Varying a minibinder against a DUF4232 protein

A phenylalanine set in a loop between two nearby aspartates was the most distinctive residue of this site on a DUF4232 domain-containing protein from Gammaproteobacteria. A second loop offered a run of small residues, and a third carried a lysine and an arginine.

The target sequence was: MAHLNARFDDKEGLFEGASQSGTLLILRNISARACQVNAMPVISFEGAVGQQLAVFRKVPRGMRQEPVLSPVTVAAGAEVAVQLRWVASDAFDGNNCVTPEKVVVTLLGGTLRLPFGRQMCAASGDTEFFSQAPVGPATNEVQ

The starting binder, 85 residues long, was: NLLKLDITDPDVNFDLVRVVEIFDDDGNFIVEVPESNLVYLDENTLRIYATPDGDQHFEVGEEYTAVFFDAKKKLVARKKFIFRN

Here is the predicted structure of the unmutated complex.
Amino acid sequence: MAHLNARFDDKEGLFEGASQSGTLLILRNISARACQVNAMPVISFEGAVGQQLAVFRKVPRGMRQEPVLSPVTVAAGAEVAVQLRWVASDAFDGNNCVTPEKVVVTLLGGTLRLPFGRQMCAASGDTEFFSQAPVGPATNEVQ
Amino acid sequence: NLLKLDITDPDVNFDLVRVVEIFDDDGNFIVEVPESNLVYLDENTLRIYATPDGDQHFEVGEEYTAVFFDAKKKLVARKKFIFRN
Repeated sequence: MAHLNARFDDKEGLFEGASQSGTLLILRNISARACQVNAMPVISFEGAVGQQLAVFRKVPRGMRQEPVLSPVTVAAGAEVAVQLRWVASDAFDGNNCVTPEKVVVTLLGGTLRLPFGRQMCAASGDTEFFSQAPVGPATNEVQ
Repeated sequence: NLLKLDITDPDVNFDLVRVVEIFDDDGNFIVEVPESNLVYLDENTLRIYATPDGDQHFEVGEEYTAVFFDAKKKLVARKKFIFRN
């Protein structure tokens, strides 16, 4: 089983807007063997005492059947990235923001936990959301 | 597709606005509009030119929300509009 480390790379604010924030979640294969990761790792968030927070990945409106994506092979010592984006300030004027302590990344072979500490906001009465791109190159090119 | 939108509100000082963000009615982010795409027609009227980010697009007849921020990213106003073409 491959051994992965995770870190964030904010690309010096590349993903920042007036209310927008984001990061690259970098996954590095620290083993001597190639490994595979899901193209769409499950990402969840935890609060100060480890409780799971109601923060969910946005599913595009009207998309009932997402494409099935093949696992991504990560060569020994190589890195791949998951782009994450969210609303970081109260653009909705809903007074509905949370600041998760940790992000939890669920992979084929186990879970990784990283400090997060970043504000996420949604409209009053709604759950907070984030968008997640499929696993891709660890470069800083943004579409 | 391109949005050209004039927003008039006698209670809002649009001279303070430096950036606009546009969301759909589900709260999805569509585009951030920089100051260079804003035309300050008068104190209470702002013209906005926007092209959606990436593969996003504006749907004719759908309602959107424009969120107006000042130079310190402080909320100035929120306005709904219907995209017409």

Each step added mutations to the template, meaning the best design so far, and was judged against it. All structures and outcomes came from computation, and none from experiment.

The first step changed binder Glu21 to Thr and Asn28 to Tyr. Glu21, on the second strand, had hydrogen-bonded to the backbone of target Ala18 and Ser19 and to the serine side chain, while Asn28, in a loop, grazed target Lys58. According to the model, the pair likely diminished binding greatly. No reliable pose emerged. Threonine may have been too short to reach the target loop, though either mutation could have been responsible.

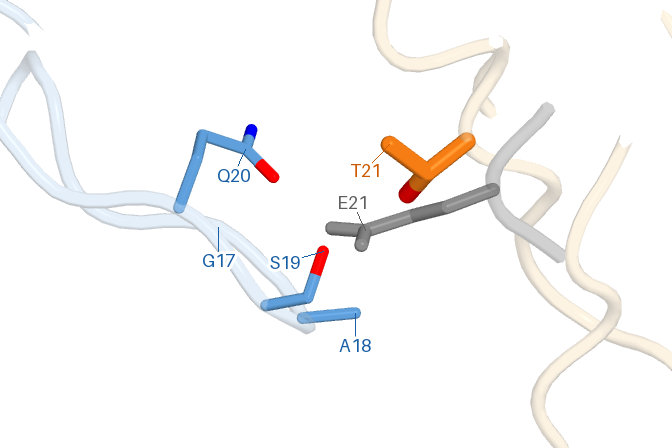
Binder Glu21 to Thr, with the old side chain gray, the new one orange, and target Gly17, Ala18, Ser19 and Gln20 blue. Throughout, dashed lines are the polar contacts of just the one model drawn; the text follows the consensus of the predictions, so the two can differ.

Next came Val19 to Leu and Asp26 to Gly. Val19, on the second strand, had brushed target Ala18, and the loop residue Asp26 had formed a salt bridge with target Arg61. Following these mutations, the binder was predicted to hold far less tightly, and it could not be placed with confidence. Glycine removed a charge facing a basic patch and may also have loosened the loop.

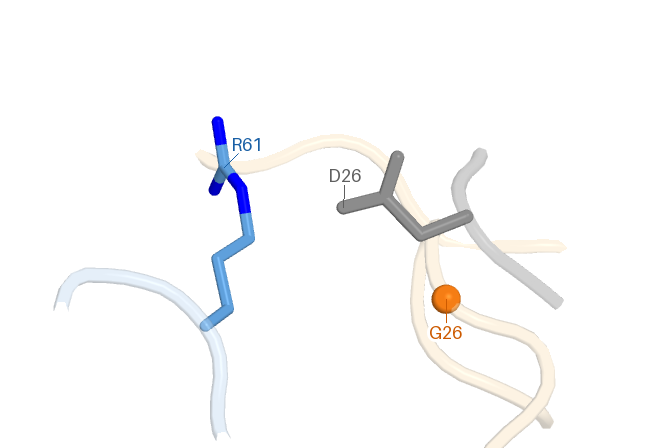
Binder Asp26 to Gly, beside target Arg61.

The third step altered two binder loop residues, Phe29 to Asp and Lys73 to Arg, which had rested against target Gln20 and Ala18, respectively. In the calculation, this variant engaged the target much less strongly than the template did. Its pose was uncertain, but trading an aromatic ring for a small acid was the more drastic change, since arginine kept lysine's charge.

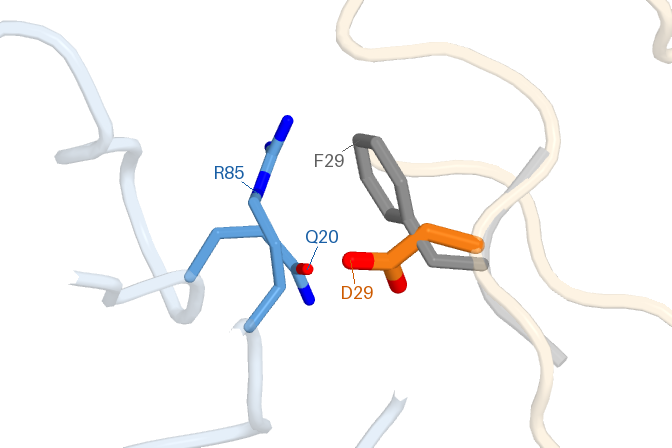
Binder Phe29 to Asp near target Gln20 and Arg85, with the variant laid onto the earlier design's pose.

Step four combined Ile7 to Val with Gly27 to His. Ile7, on the first strand, had no lasting target contact, and Gly27, in a loop, only skimmed target Lys58 and Phe92. The model indicated that the pair likely enhanced binding, and it became the template. His27 lay against target Phe92 and Ala123, plausibly filling space that glycine left empty, while Val7 stayed out of contact. Binder Arg78 gained a hydrogen bond to the target's Phe92 backbone and contact with its Asp93, although binder Val67, Phe69 and Leu75 lost packing on that loop.

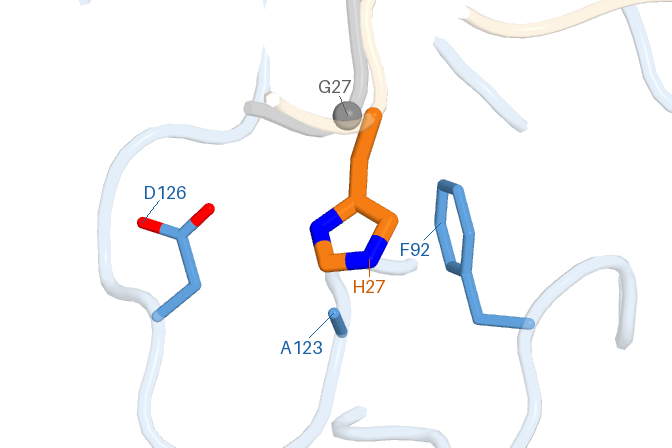
Binder Gly27 to His, with target Phe92, Ala123 and Asp126.

The fifth step changed Phe29 to Tyr and Arg78 to Gln. Phe29 had leaned on target Gln20. Arg78, on the seventh strand, had bonded to the backbone of target Ala91 and Phe92 and touched Phe92 and Asp93. With these mutations, much weaker binding was expected. Tyr29 still met Gln20, and Gln78 kept both hydrogen bonds but lost Asp93. Removing a positive charge beside an acidic loop may have mattered, though the contacts hardly explained so large a drop.

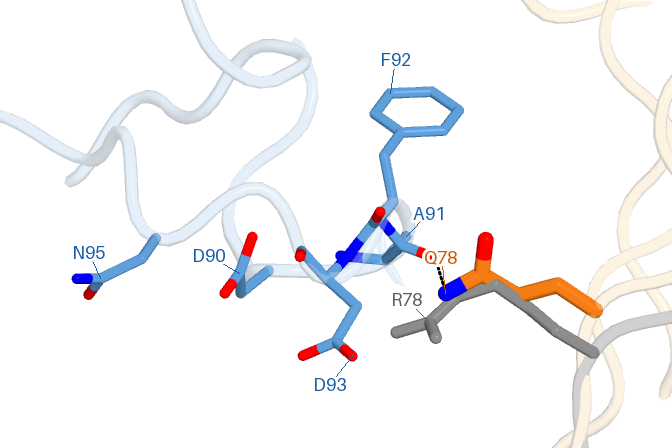
Binder Arg78 to Gln, with target Asp90, Ala91, Phe92 and Asp93.

Step six paired Glu21 to Asn with Leu75 to Val. Glu21 had held target Ala18 and Ser19, whereas Leu75, in a loop, no longer had a steady partner. The variant was computed to engage the target more strongly than the template, and both mutations were carried forward. Asn21 bonded only to Ser19, Val75 lightly touched target Asp90, and binder Arg78 added a bond to the Asp90 backbone. Better seating of that arginine may have outweighed the lost Ala18 contacts.

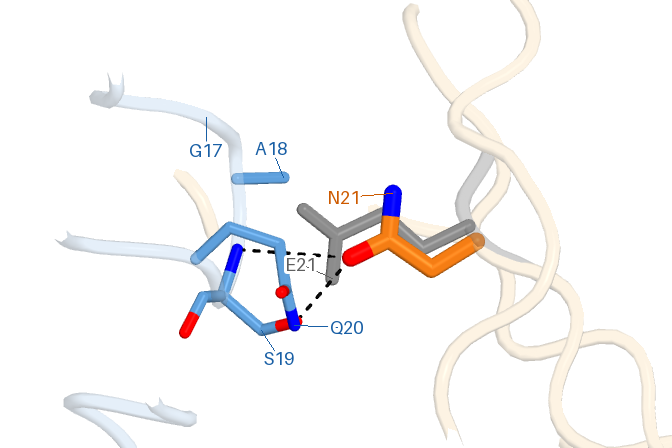
Binder Glu21 to Asn, facing target Gly17 through Gln20.

In step seven, the mutations were Lys73 to Phe and Arg78 to Asn. Lys73 had touched target Ala18, and Arg78 had bonded along the backbone of target Asp90, Ala91 and Phe92. By the model's account, the pair likely weakened binding. Phe73 stayed on Ala18, but Asn78 scarcely reached Ala91, suggesting that a short amide could not span the gap arginine had crossed.

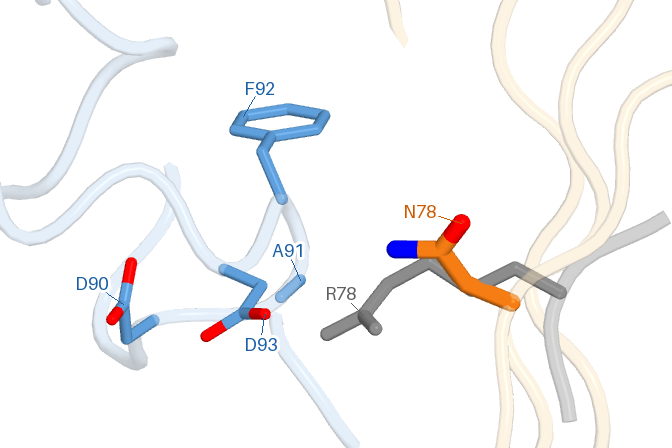
Binder Arg78 to Asn, beside target Asp90 through Asp93.

The eighth step changed Phe29 to Leu and Lys73 to Met, at the contacts with target Gln20 and Ala18. Afterward, the binder was predicted to bind less tightly. Both new side chains kept those partners, while binder Arg78 lost its packing against target Phe92. Leucine perhaps covered the glutamine less well than a flat ring did.

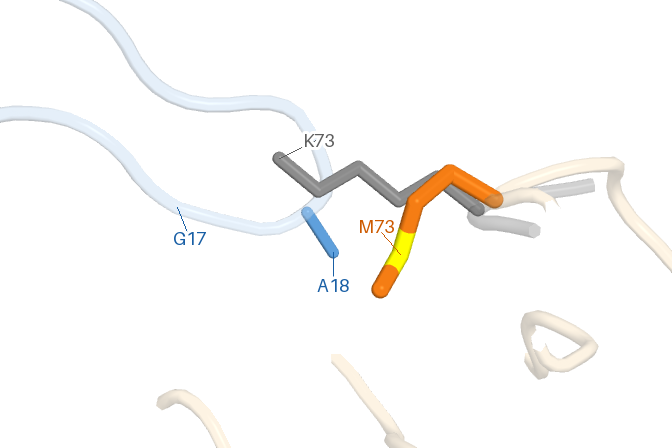
Binder Lys73 to Met, near target Gly17 and Ala18.

Step nine introduced Asn28 to Met and Glu32 to Lys. Asn28 had by now been hydrogen-bonded to target Lys58, and Glu32, on the third strand, had touched target Gly17 and bonded to the Ala18 backbone. This variant's modelled engagement was far weaker than the template's, with no dependable pose. Lysine cannot accept a hydrogen bond from a backbone amide, and methionine is a poor partner for the target's lysine, so both polar links were probably lost.

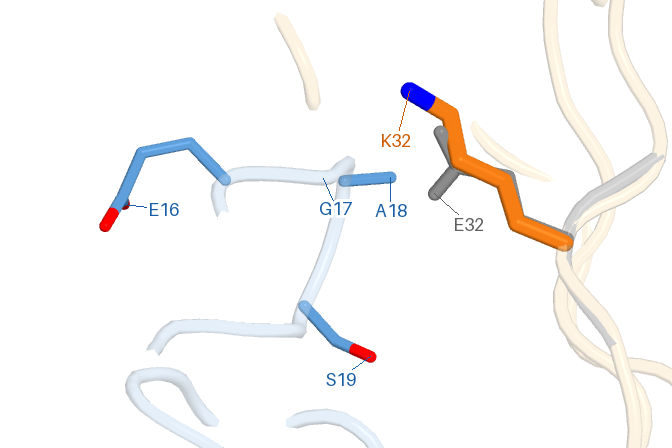
Binder Glu32 to Lys near target Glu16 through Ser19, with the variant laid onto the earlier design's pose.

The tenth step changed Phe29 to Met and Val67 to Met. Phe29 had covered target Gln20, and Val67, on the sixth strand, had just reached target Ala91. The prediction was that these likely reduced binding sharply. Met29 retained Gln20 and Met67 pressed against Ala91 and Phe92, but binder Asn21 and Arg78 lost their bonds to the backbone of target Ser19 and Asp90, respectively. Added bulk may have pushed the surfaces out of register.

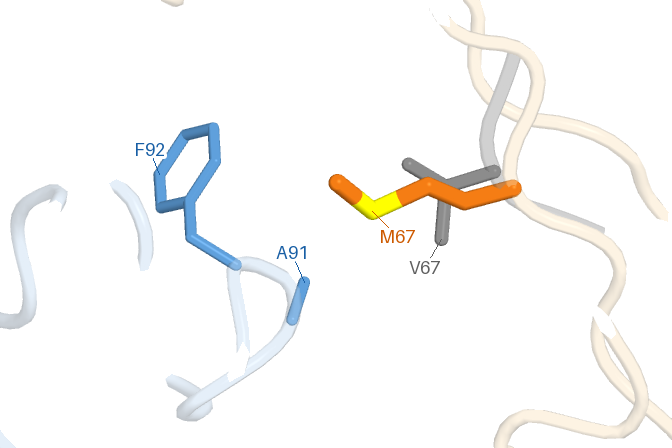
Binder Val67 to Met, with target Ala91 and Phe92.

Step eleven changed neighbors, Asn28 to Glu and Phe29 to Asn, whose target partners had been Lys58 and Gln20. Following this, looser binding was expected. Glu28 formed a salt bridge with Lys58 and Asn29 still touched Gln20, yet binder Asn21 lost its bond to the Ser19 backbone and Arg78 its packing on target Phe92. The new charge pair apparently could not make up for these losses and the missing ring.

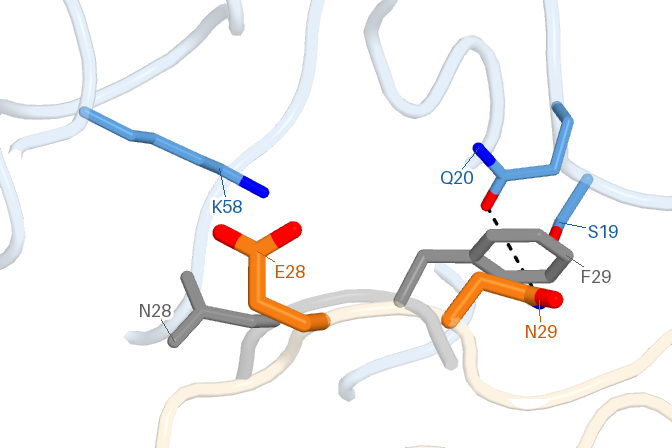
Binder Phe29 to Asn and Asn28 to Glu, with target Ser19, Gln20 and Lys58.

Step twelve changed Asn21 to Glu and Asn28 to Tyr. These asparagines had hydrogen-bonded to target Ser19 and Lys58, respectively. The variant was predicted to engage the target more strongly than the template, and replaced it. Glu21 again held both Ala18 and Ser19, Tyr28 spread across target Lys58, Val59, Pro60 and Ser131, and binder Asp26 gained a salt bridge to Lys58. The broad ring plausibly suited this partly nonpolar patch, though neither mutation was tested alone. Tyr28 had also appeared in the first step, which pointed to Thr21 as the likelier problem there.

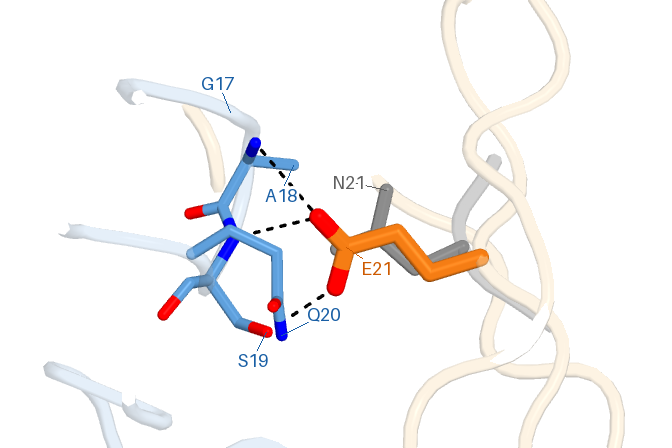
Binder Asn21 to Glu, facing target Gly17 through Gln20.

The thirteenth step made His27 to Ile and Phe29 to Ser. His27 had sat against target Phe92 and Phe129, and Phe29 against Gln20. The model suggested that the pair likely diminished binding severely. Ser29 gained a hydrogen bond to Gln20, but Ile27 left both phenylalanines and merely brushed Lys58, and binder Asp25 lost a salt bridge to target Arg61. Removing two rings may have unseated this binder loop.

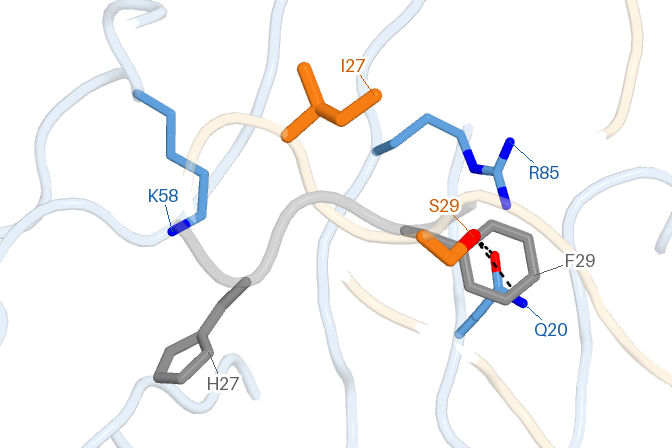
Binder His27 to Ile and Phe29 to Ser near target Gln20, Lys58 and Arg85, with the old binder laid onto the new pose.

Step fourteen brought Asp53 to Trp and Phe69 to Leu. Asp53, in a loop, had grazed target Arg85, while Phe69, on the sixth strand, had covered target Ala18 and Ser19. With these changes, the binder was computed to hold much less tightly. Trp53 settled on Arg85, but Leu69 hardly reached Ala18, and binder Arg78 lost its bond to target Asp90. The small target residues probably needed a large side chain to meet them.

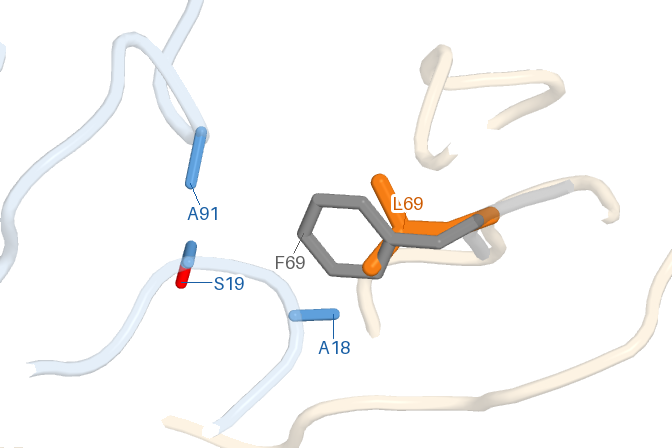
Binder Phe69 to Leu, with target Ala18, Ser19 and Ala91.

In step fifteen, the mutations were Glu32 to Gln and Phe69 to Tyr. Glu32 had contacted target Gly17 and Ala18, and Phe69 Ala18 and Ser19. As modelled, the variant engaged less strongly than the template. Both new residues kept Ala18 but lost their other partner, hinting that this loop was sensitive even to a missing charge or an added hydroxyl.

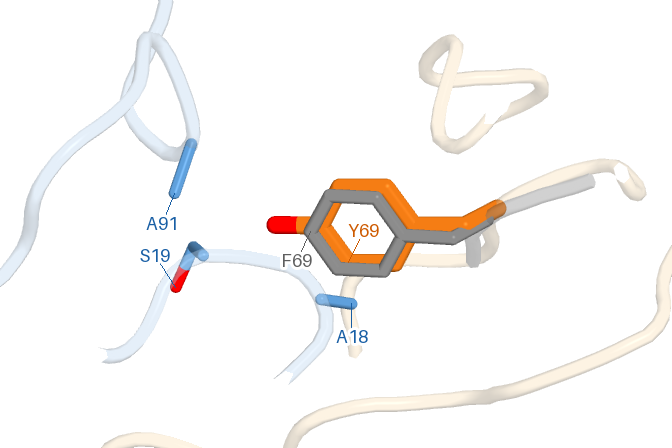
Binder Phe69 to Tyr, with target Ala18, Ser19 and Ala91.

Step sixteen changed Glu62 to Asn and Lys73 to Leu. Glu62, on the sixth strand, had formed a salt bridge with target Arg61, and Lys73 had touched target Ala18. From the model's result, the pair likely had little effect on binding, so the template stayed. Asn62 lost contact, while Leu73 kept Ala18. Unless the effects cancelled, the bridge was dispensable, perhaps because binder Asp25 also paired with Arg61.

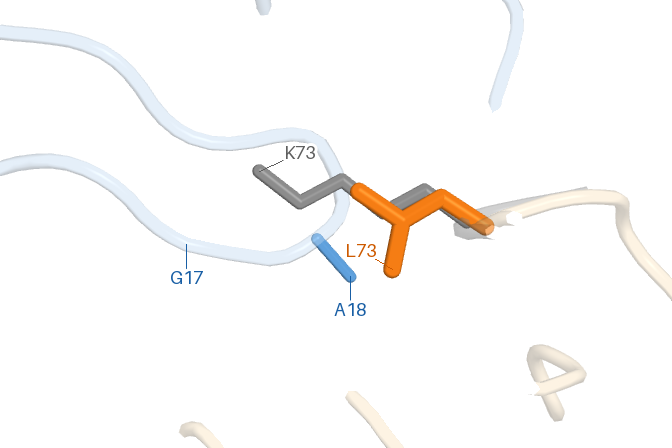
Binder Lys73 to Leu, near target Gly17 and Ala18.

The best design was that of step twelve, predicted to bind far better than the start. It differed by Ile7 to Val, Gly27 to His, Asn28 to Tyr and Leu75 to Val, and its interface was modelled with confidence.

Its sequence was: NLLKLDVTDPDVNFDLVRVVEIFDDDHYFIVEVPESNLVYLDENTLRIYATPDGDQHFEVGEEYTAVFFDAKKKVVARKKFIFRN

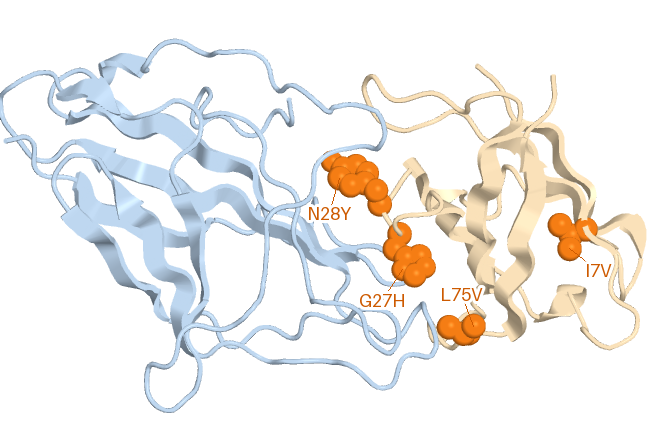
The whole final complex, with the target pale blue, the binder pale orange, and side chains that differ from the start as orange spheres.

Because mutations came in pairs, the preferences at single positions remained inferences. The predictions favored side chains that hydrogen-bonded to the target's loop backbones: glutamate or asparagine at binder position 21 and glutamate at 32 for target Ala18 and Ser19, and a long, positive arginine at 78 for target Asp90 through Asp93. They also favored rings on the binder, with His27 against target Phe92, Tyr28 over Lys58 through Pro60, Phe29 on Gln20, and Phe69 over Ala18 and Ser19. Acidic binder residues at 25 and 26 complemented target Arg61 and Lys58, while positions 62 and 73 seemed more forgiving.

The predictions disfavored every variant that replaced Phe29, Phe69 or Glu32 or shortened Arg78, as well as those with threonine at 21, glycine at 26, isoleucine at 27 or methionine at 67. A new contact did not rescue variants that gave up these rings or the reach of the arginine.